Researcher: The target is peptide methionine sulfoxide reductase: MPGTMTAGGKTLPSIQATFEDALAKLPDGDIDGHFGNRPWGVTVKRSEDGKRIWLYGEELSGTDIVSFNLYRLAGPGPILKPCEMSSAKVIEFVLGFVPSTAKAASRP

The starting minibinder is: SRREERRRLFEILADLLDKAYSKAEARRIASEIRAIIKKNGLRAKAEVIEDGEKAYIHLESARFVAYIEDYAEVIEVLRRNQ

A model of the two together, with the target as the first chain:
Amino acid sequence: MPGTMTAGGKTLPSIQATFEDALAKLPDGDIDGHFGNRPWGVTVKRSEDGKRIWLYGEELSGTDIVSFNLYRLAGPGPILKPCEMSSAKVIEFVLGFVPSTAKAASRP
Amino acid sequence: SRREERRRLFEILADLLDKAYSKAEARRIASEIRAIIKKNGLRAKAEVIEDGEKAYIHLESARFVAYIEDYAEVIEVLRRNQ
Repeated sequence: MPGTMTAGGKTLPSIQATFEDALAKLPDGDIDGHFGNRPWGVTVKRSEDGKRIWLYGEELSGTDIVSFNLYRLAGPGPILKPCEMSSAKVIEFVLGFVPSTAKAASRP
Repeated sequence: SRREERRRLFEILADLLDKAYSKAEARRIASEIRAIIKKNGLRAKAEVIEDGEKAYIHLESARFVAYIEDYAEVIEVLRRNQ
């Protein structure tokens, strides 16, 4: 309904832009960090042309996971495809995941 | 461990699904994958995501019971279409 973010062609621009900005700050590869004050390991893979972004995260002290693709399509625009979980879950994860500080930026 | 094995499966699939196909090719490959899913009773869905004259194959699979062995035929189809 009007106050809720929806998948497909109804993605609201402000939440989508904030989500995409947060996702863009994550480097490719394996990233340790925290979500909800619990340790998580995240893997990010981007296609060479940037049109497909895959994220897989796992709760290190438990059994929870996050998994999705983002397709950055020229025609319909960005399409978020979670794997057996809600769009809200993956958006909240990306917005709230705090990478461990640091030396992740030491690549050329 | 089962967590590490699941992660490996998802990494393999992510690598193989990174390819953009022509629309006709994506539809043919997705149809073959759907037939494998149905034949083997896999809890998964294949979807074609079109962008102009190109398309990607999106595969949604059950995270709780996904093992590499269960997806061997799907992986084979994707590998031979690289």

All structures and outcomes here are computed predictions, untested by experiment.

The first candidate is R43->I, at a binder loop arginine that forms a salt bridge with target E84. Does it enhance binding?

Modeller: No, predicted binding is about the same. Isoleucine only grazes E84, which suggests the bridge is dispensable, though new contacts from the binder's first helix may compensate. The starting design remains the incumbent.

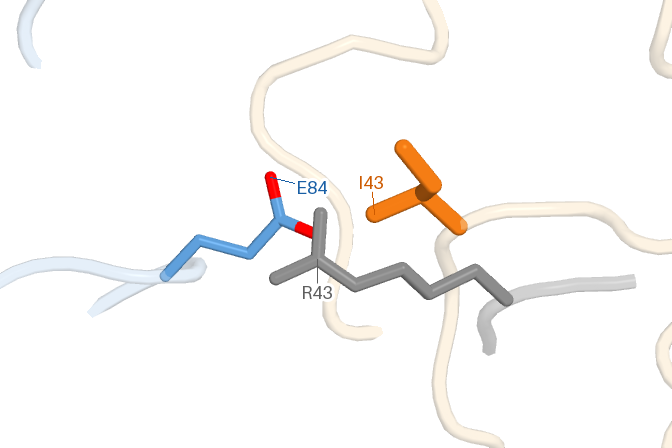
R43->I beside target E84, with the old side chain gray, the new one orange and target residues blue. Only one of the repeated predictions is pictured each time, with dashes for its possible hydrogen bonds; only those that persist from model to model count as bonds in the text.

Researcher: Binder R7 bonds with target D30 and T43, F10 lies against target W54 and Y56, and E60 meets target C83 and E84. With R7->A, F10->L and E60->A, does the binder hold on differently?

Modeller: Yes, its predicted hold weakens and it shifts position. A7 only brushes target K45, while L10 keeps just W54 and A60 just C83. Lost polar bonds and reduced aromatic packing could both contribute.

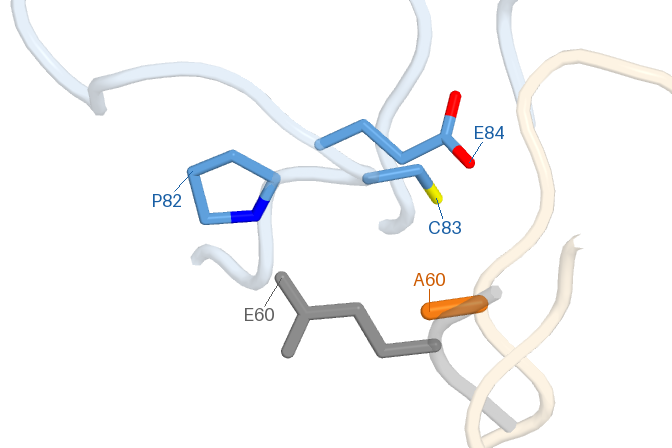
E60->A with target P82, C83 and E84.

Researcher: Binder loop residue D18 pairs with target K45 and touches target S47. How does D18->K alter the interaction?

Modeller: The predicted interaction is enhanced, and this becomes the incumbent. K18 gives up the salt bridge and rests on target W54, while binder F10 adds target T43 and L55. Lysine's long hydrocarbon stem may suit the tryptophan ring.

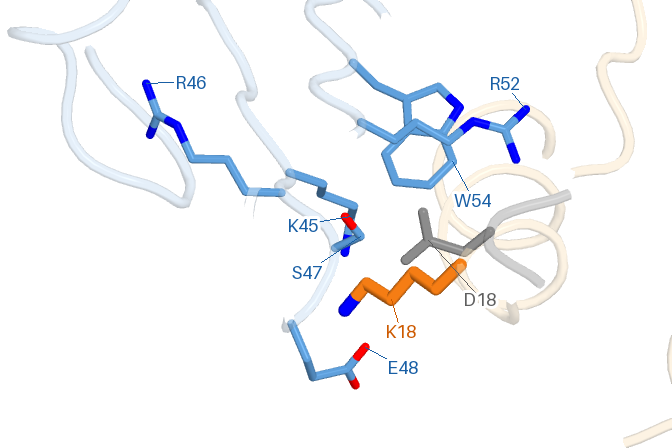
D18->K with target K45, S47, R52 and W54.

Researcher: On the binder's strands, I49 contacts target Y71 and L73, and the I57 backbone bonds to target R52. Do I49->V and I57->E make a weaker binder?

Modeller: Yes, far weaker in prediction, with no reliable placement on the target. Valine may reach the hydrophobic patch less well, and glutamate may unsettle the strand, but neither cause is isolated.

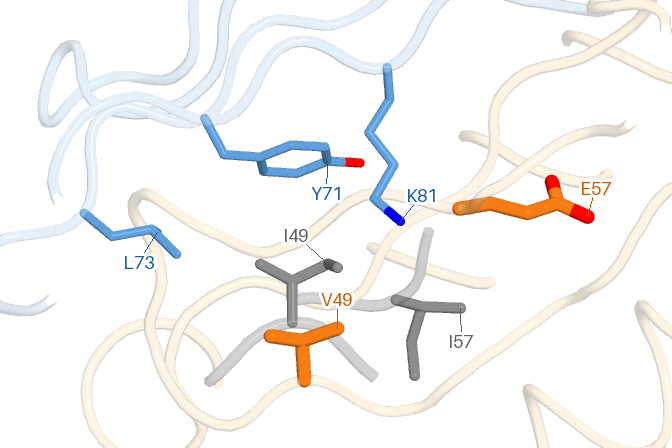
I49->V and I57->E laid onto the earlier design's pose, with target Y71, L73 and K81.

Researcher: Binder E50, on the first strand, hardly reaches target L73. Is E50->L harmful or helpful?

Modeller: Harmful, the model suggests. Leucine is just as peripheral, and the distant binder R3 loses its bond to the target L60 backbone. The local contacts don't explain the decline.

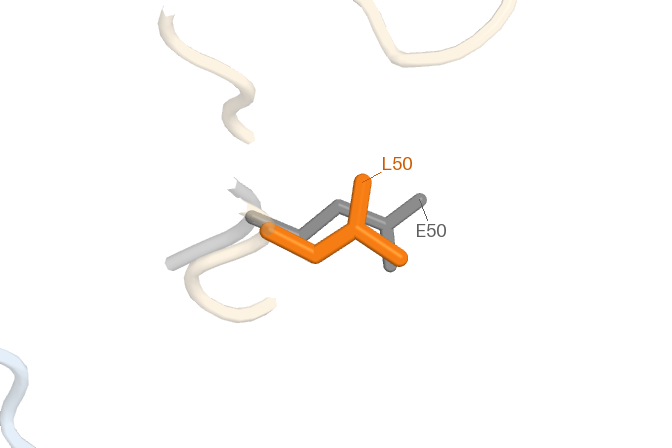
E50->L, with no target residue near enough to draw.

Researcher: In the binder's first helix, R3 pairs with target E58 and bonds to the backbone of target E59 and L60, while D15 pairs with target K45. Do R3->Y and D15->G enhance binding?

Modeller: No, they greatly reduce predicted binding. Y3 bonds to the backbone of target G41 and V42, and G15 has no lasting contact. Both salt bridges are gone, and flexible glycine may also loosen the helix.

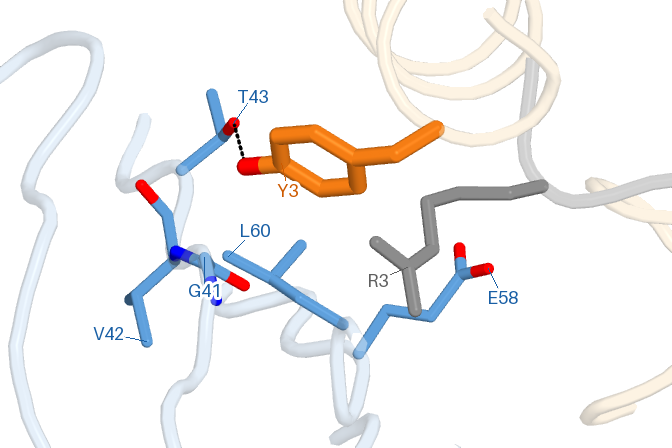
R3->Y with target G41, V42, E58 and L60, the old binder laid onto the new pose.

Researcher: Binder D51 contacts target K51, L73 and A74, and binder Y56 contacts target D49, R52 and Y71. If we swap in D51->I and Y56->Q, does the hold change?

Modeller: Yes, it is predicted to be much poorer. No dependable complex emerges, so I can only infer that removing a charge and an aromatic ring together undermines the strands' fit.

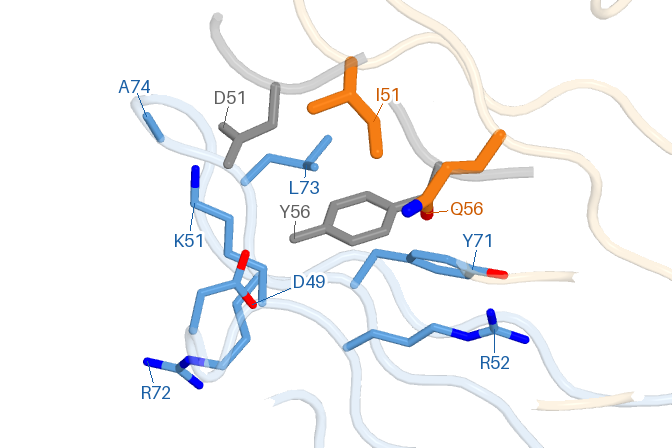
D51->I and Y56->Q with target D49, K51, R52, Y71 and L73.

Researcher: Binder H58, on the second strand, sits among target N69, Y71 and K81, and binder loop residue F64 leans on target I65. State how H58->N and F64->A alter the interaction.

Modeller: The computed interaction is greatly enhanced, giving a new incumbent that also carries K18. N58 hydrogen-bonds to both N69 and Y71, where histidine bonded only to Y71, and A64 scarcely meets I65. The compact amide may fit this polar site better, though removing the phenylalanine could also help.

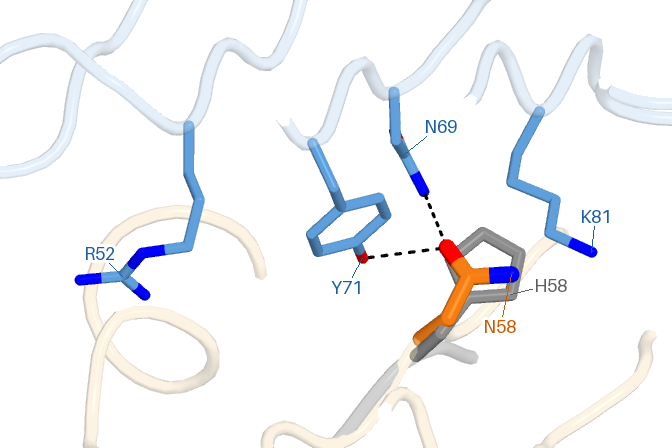
H58->N with target R52, N69, Y71 and K81.

Researcher: Binder A14 nestles against target K45 and W54, K18 now meets target R46, S47, R52 and W54, and N58 has those hydrogen bonds. Do A14->Y, K18->N and N58->E weaken binding?

Modeller: Yes, predicted binding is far weaker. Y14 and E58 keep their predecessors' partners, but N18 retains only S47, and binder F10 loses packing. Tyrosine's bulk may displace the helix, although the other mutations could matter as much.

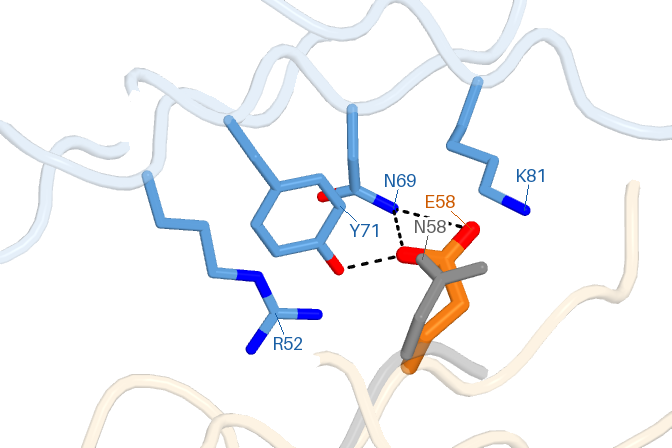
N58->E with target R52, N69, Y71 and K81.

Researcher: Binder R3 now lies along target E58 and L60, R43 pairs with target E84, and N58 bonds to target N69 and Y71. Are R3->Y, R43->V and N58->Y harmful or helpful?

Modeller: Very harmful, by prediction. Y3 bonds to target D30 and T43, V43 skims E84, and Y58 trades asparagine's bonds for one to the target P82 backbone. Binder L59 also loses its backbone bond to N69, so the larger ring at 58 may disturb the strand's seating.

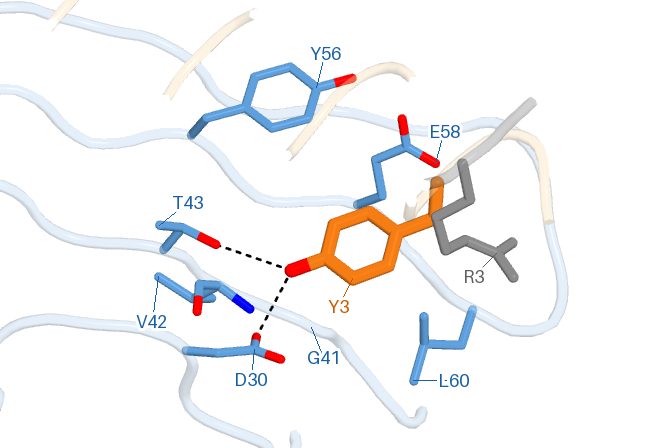
R3->Y with target D30, T43, Y56, E58 and L60.

Researcher: Alongside those contacts of R3 and R43, binder loop residue R63 touches target Y56 and bonds to target S67. Do R3->E, R43->M and R63->G enhance binding?

Modeller: No, modelled binding falls sharply. The binder moves, and none of the new residues keeps a steady contact. Glutamate may be repelled by target E58, and glycine has no side chain to replace arginine's contacts.

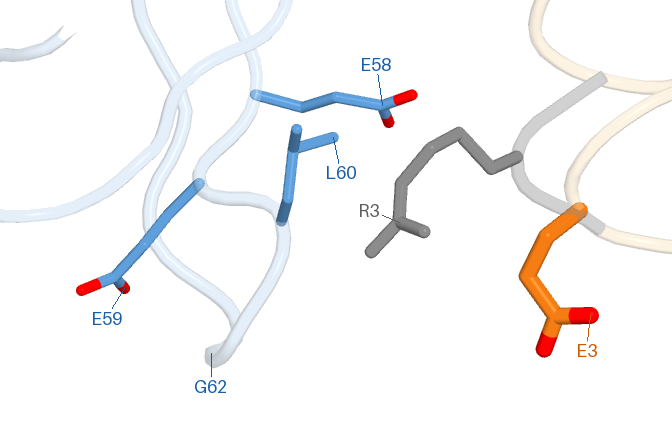
R3->E with target E58, E59, L60 and G62.

Researcher: Binder R7 forms a salt bridge with target D30. With R7->Y alone, does the binder hold on differently?

Modeller: Yes, it loses much of its predicted hold. Tyrosine hydrogen-bonds to target D30 and T43 and presses against target Y56, but binder F10 loses target T43 and K45. Neutral bonds apparently cannot replace the charge pair, or the ring crowds F10.

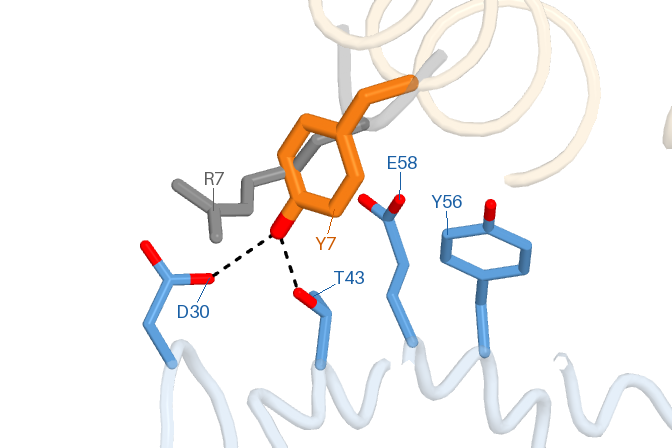
R7->Y with target D30, T43, Y56 and E58.

Researcher: Binder R7 pairs with target D30, binder Y56 rests on target R52, and binder I57 grazes target Y71. How do R7->Y, Y56->R and I57->F alter the interaction?

Modeller: The predicted interaction is severely diminished, with no trustworthy bound arrangement. R7->Y is unfavorable by itself, and an arginine near target R52 may add repulsion.

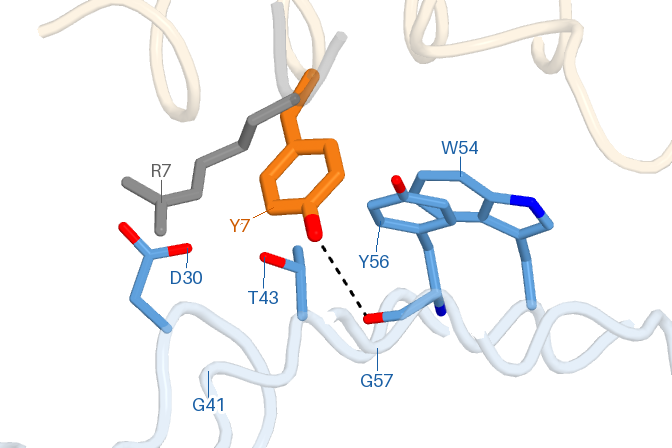
R7->Y with target D30, T43, W54 and Y56.

Researcher: Binder R3 contacts target E58 and L60, and binder D51 now touches just target L73. Do R3->P and D51->N make a weaker binder?

Modeller: Yes, a much weaker one is expected. N51 keeps L73, but P3 hardly reaches E58, and binder K18 loses its hydrogen bonds. Proline's short reach is a plausible cause, though the lost charge at 51 may contribute.

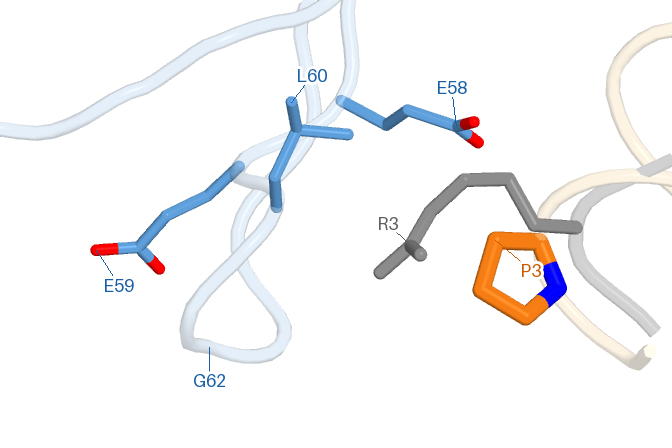
R3->P with target E58, E59, L60 and G62.

Researcher: Binder F10 fits among target T43, K45, W54, L55 and Y56, while K18 bonds to target R46 and R52 and lies on target S47 and W54. Are F10->W and K18->Q harmful or helpful?

Modeller: Strongly harmful, in the model. W10 keeps only target W54 and Y56, and Q18 bonds to the target K45 backbone but leaves W54. Tryptophan may be too large to settle where phenylalanine does, though its effect isn't isolated.

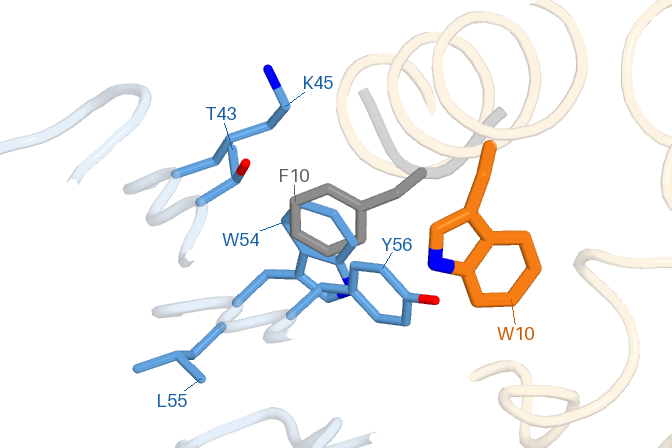
F10->W with target T43, K45, W54, L55 and Y56.

Researcher: Does R3->N alone, replacing the binder arginine against target E58 and L60, enhance binding?

Modeller: No, predicted binding drops steeply. Asparagine only brushes E58, the binder shifts, and its F10 loses target T43, K45 and L55. Arginine's length and charge probably help position the whole helix.

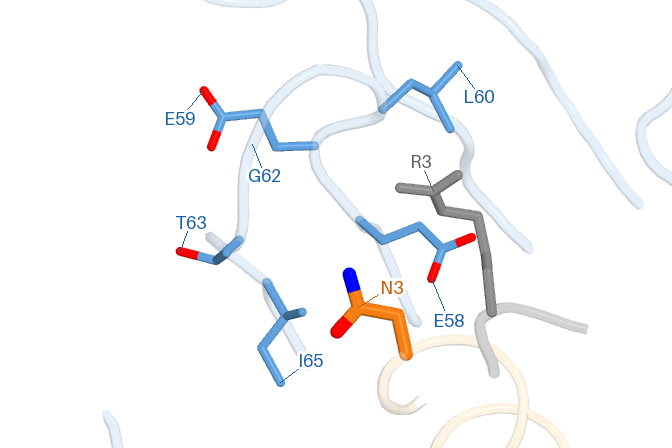
R3->N with target E58, E59, L60 and I65.

Researcher: Binder K18 meets target R46, S47, R52 and W54, S61 skims target C83, and R63 contacts target Y56 and S67. With K18->D, S61->V and R63->Y, does the hold change?

Modeller: Yes, the binder is predicted to hold on better, and this becomes the incumbent. D18 forms salt bridges with target K45 and R52 while touching S47 and W54. V61 remains peripheral, and Y63 spreads across target Y56, I65 and S67. Since lysine was favored over aspartate earlier, the gain may come from the other mutations, or from aspartate now reaching both positive residues.

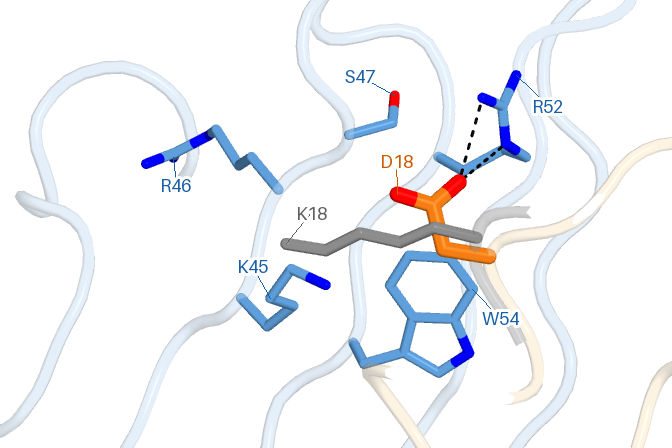
K18->D with target K45, S47, R52 and W54.

Researcher: Which design is best overall?

Modeller: This incumbent, predicted to bind far better than the start. It carries H58->N, S61->V, R63->Y and F64->A, with position 18 back to aspartate: SRREERRRLFEILADLLDKAYSKAEARRIASEIRAIIKKNGLRAKAEVIEDGEKAYINLEVAYAVAYIEDYAEVIEVLRRNQ

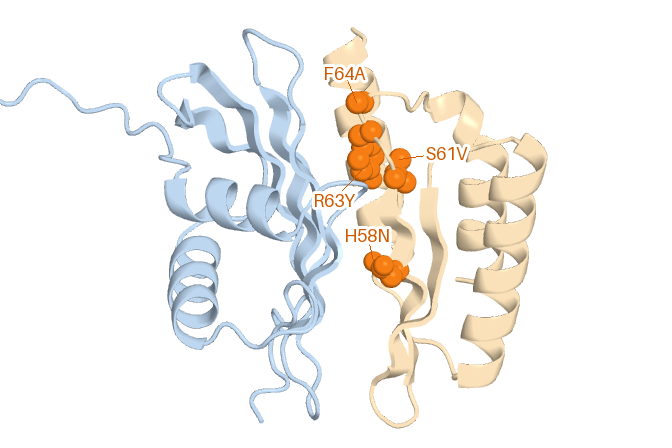
The final complex, with the target pale blue, the binder pale orange and side chains that differ from the start as orange spheres.

Researcher: What does this target want from a binder?

Modeller: On the binder's first helix, the predictions favor arginines at 3 and 7, facing target E58 and D30; single mutations support both. They also favor phenylalanine at 10 and a small residue at 14 against target W54, with aspartate at 15 beside target K45, though that evidence comes from combined mutations. Position 18 can use lysine or aspartate, depending on context.

On the binder's strands and loop, combined mutations point to isoleucine at 49 against target Y71 and L73, tyrosine at 56 beside target R52, a compact amide at 58 for target N69 and Y71, and tyrosine at 63 over target Y56 and I65. The salt bridge from binder position 43 looks optional.

The predictions argue against replacing either of those helix arginines, resizing F10, adding bulk at 14 or 58, or putting leucine at 50. New hydrogen bonds are no guarantee of improvement when a charge pair or the packing around F10 is lost.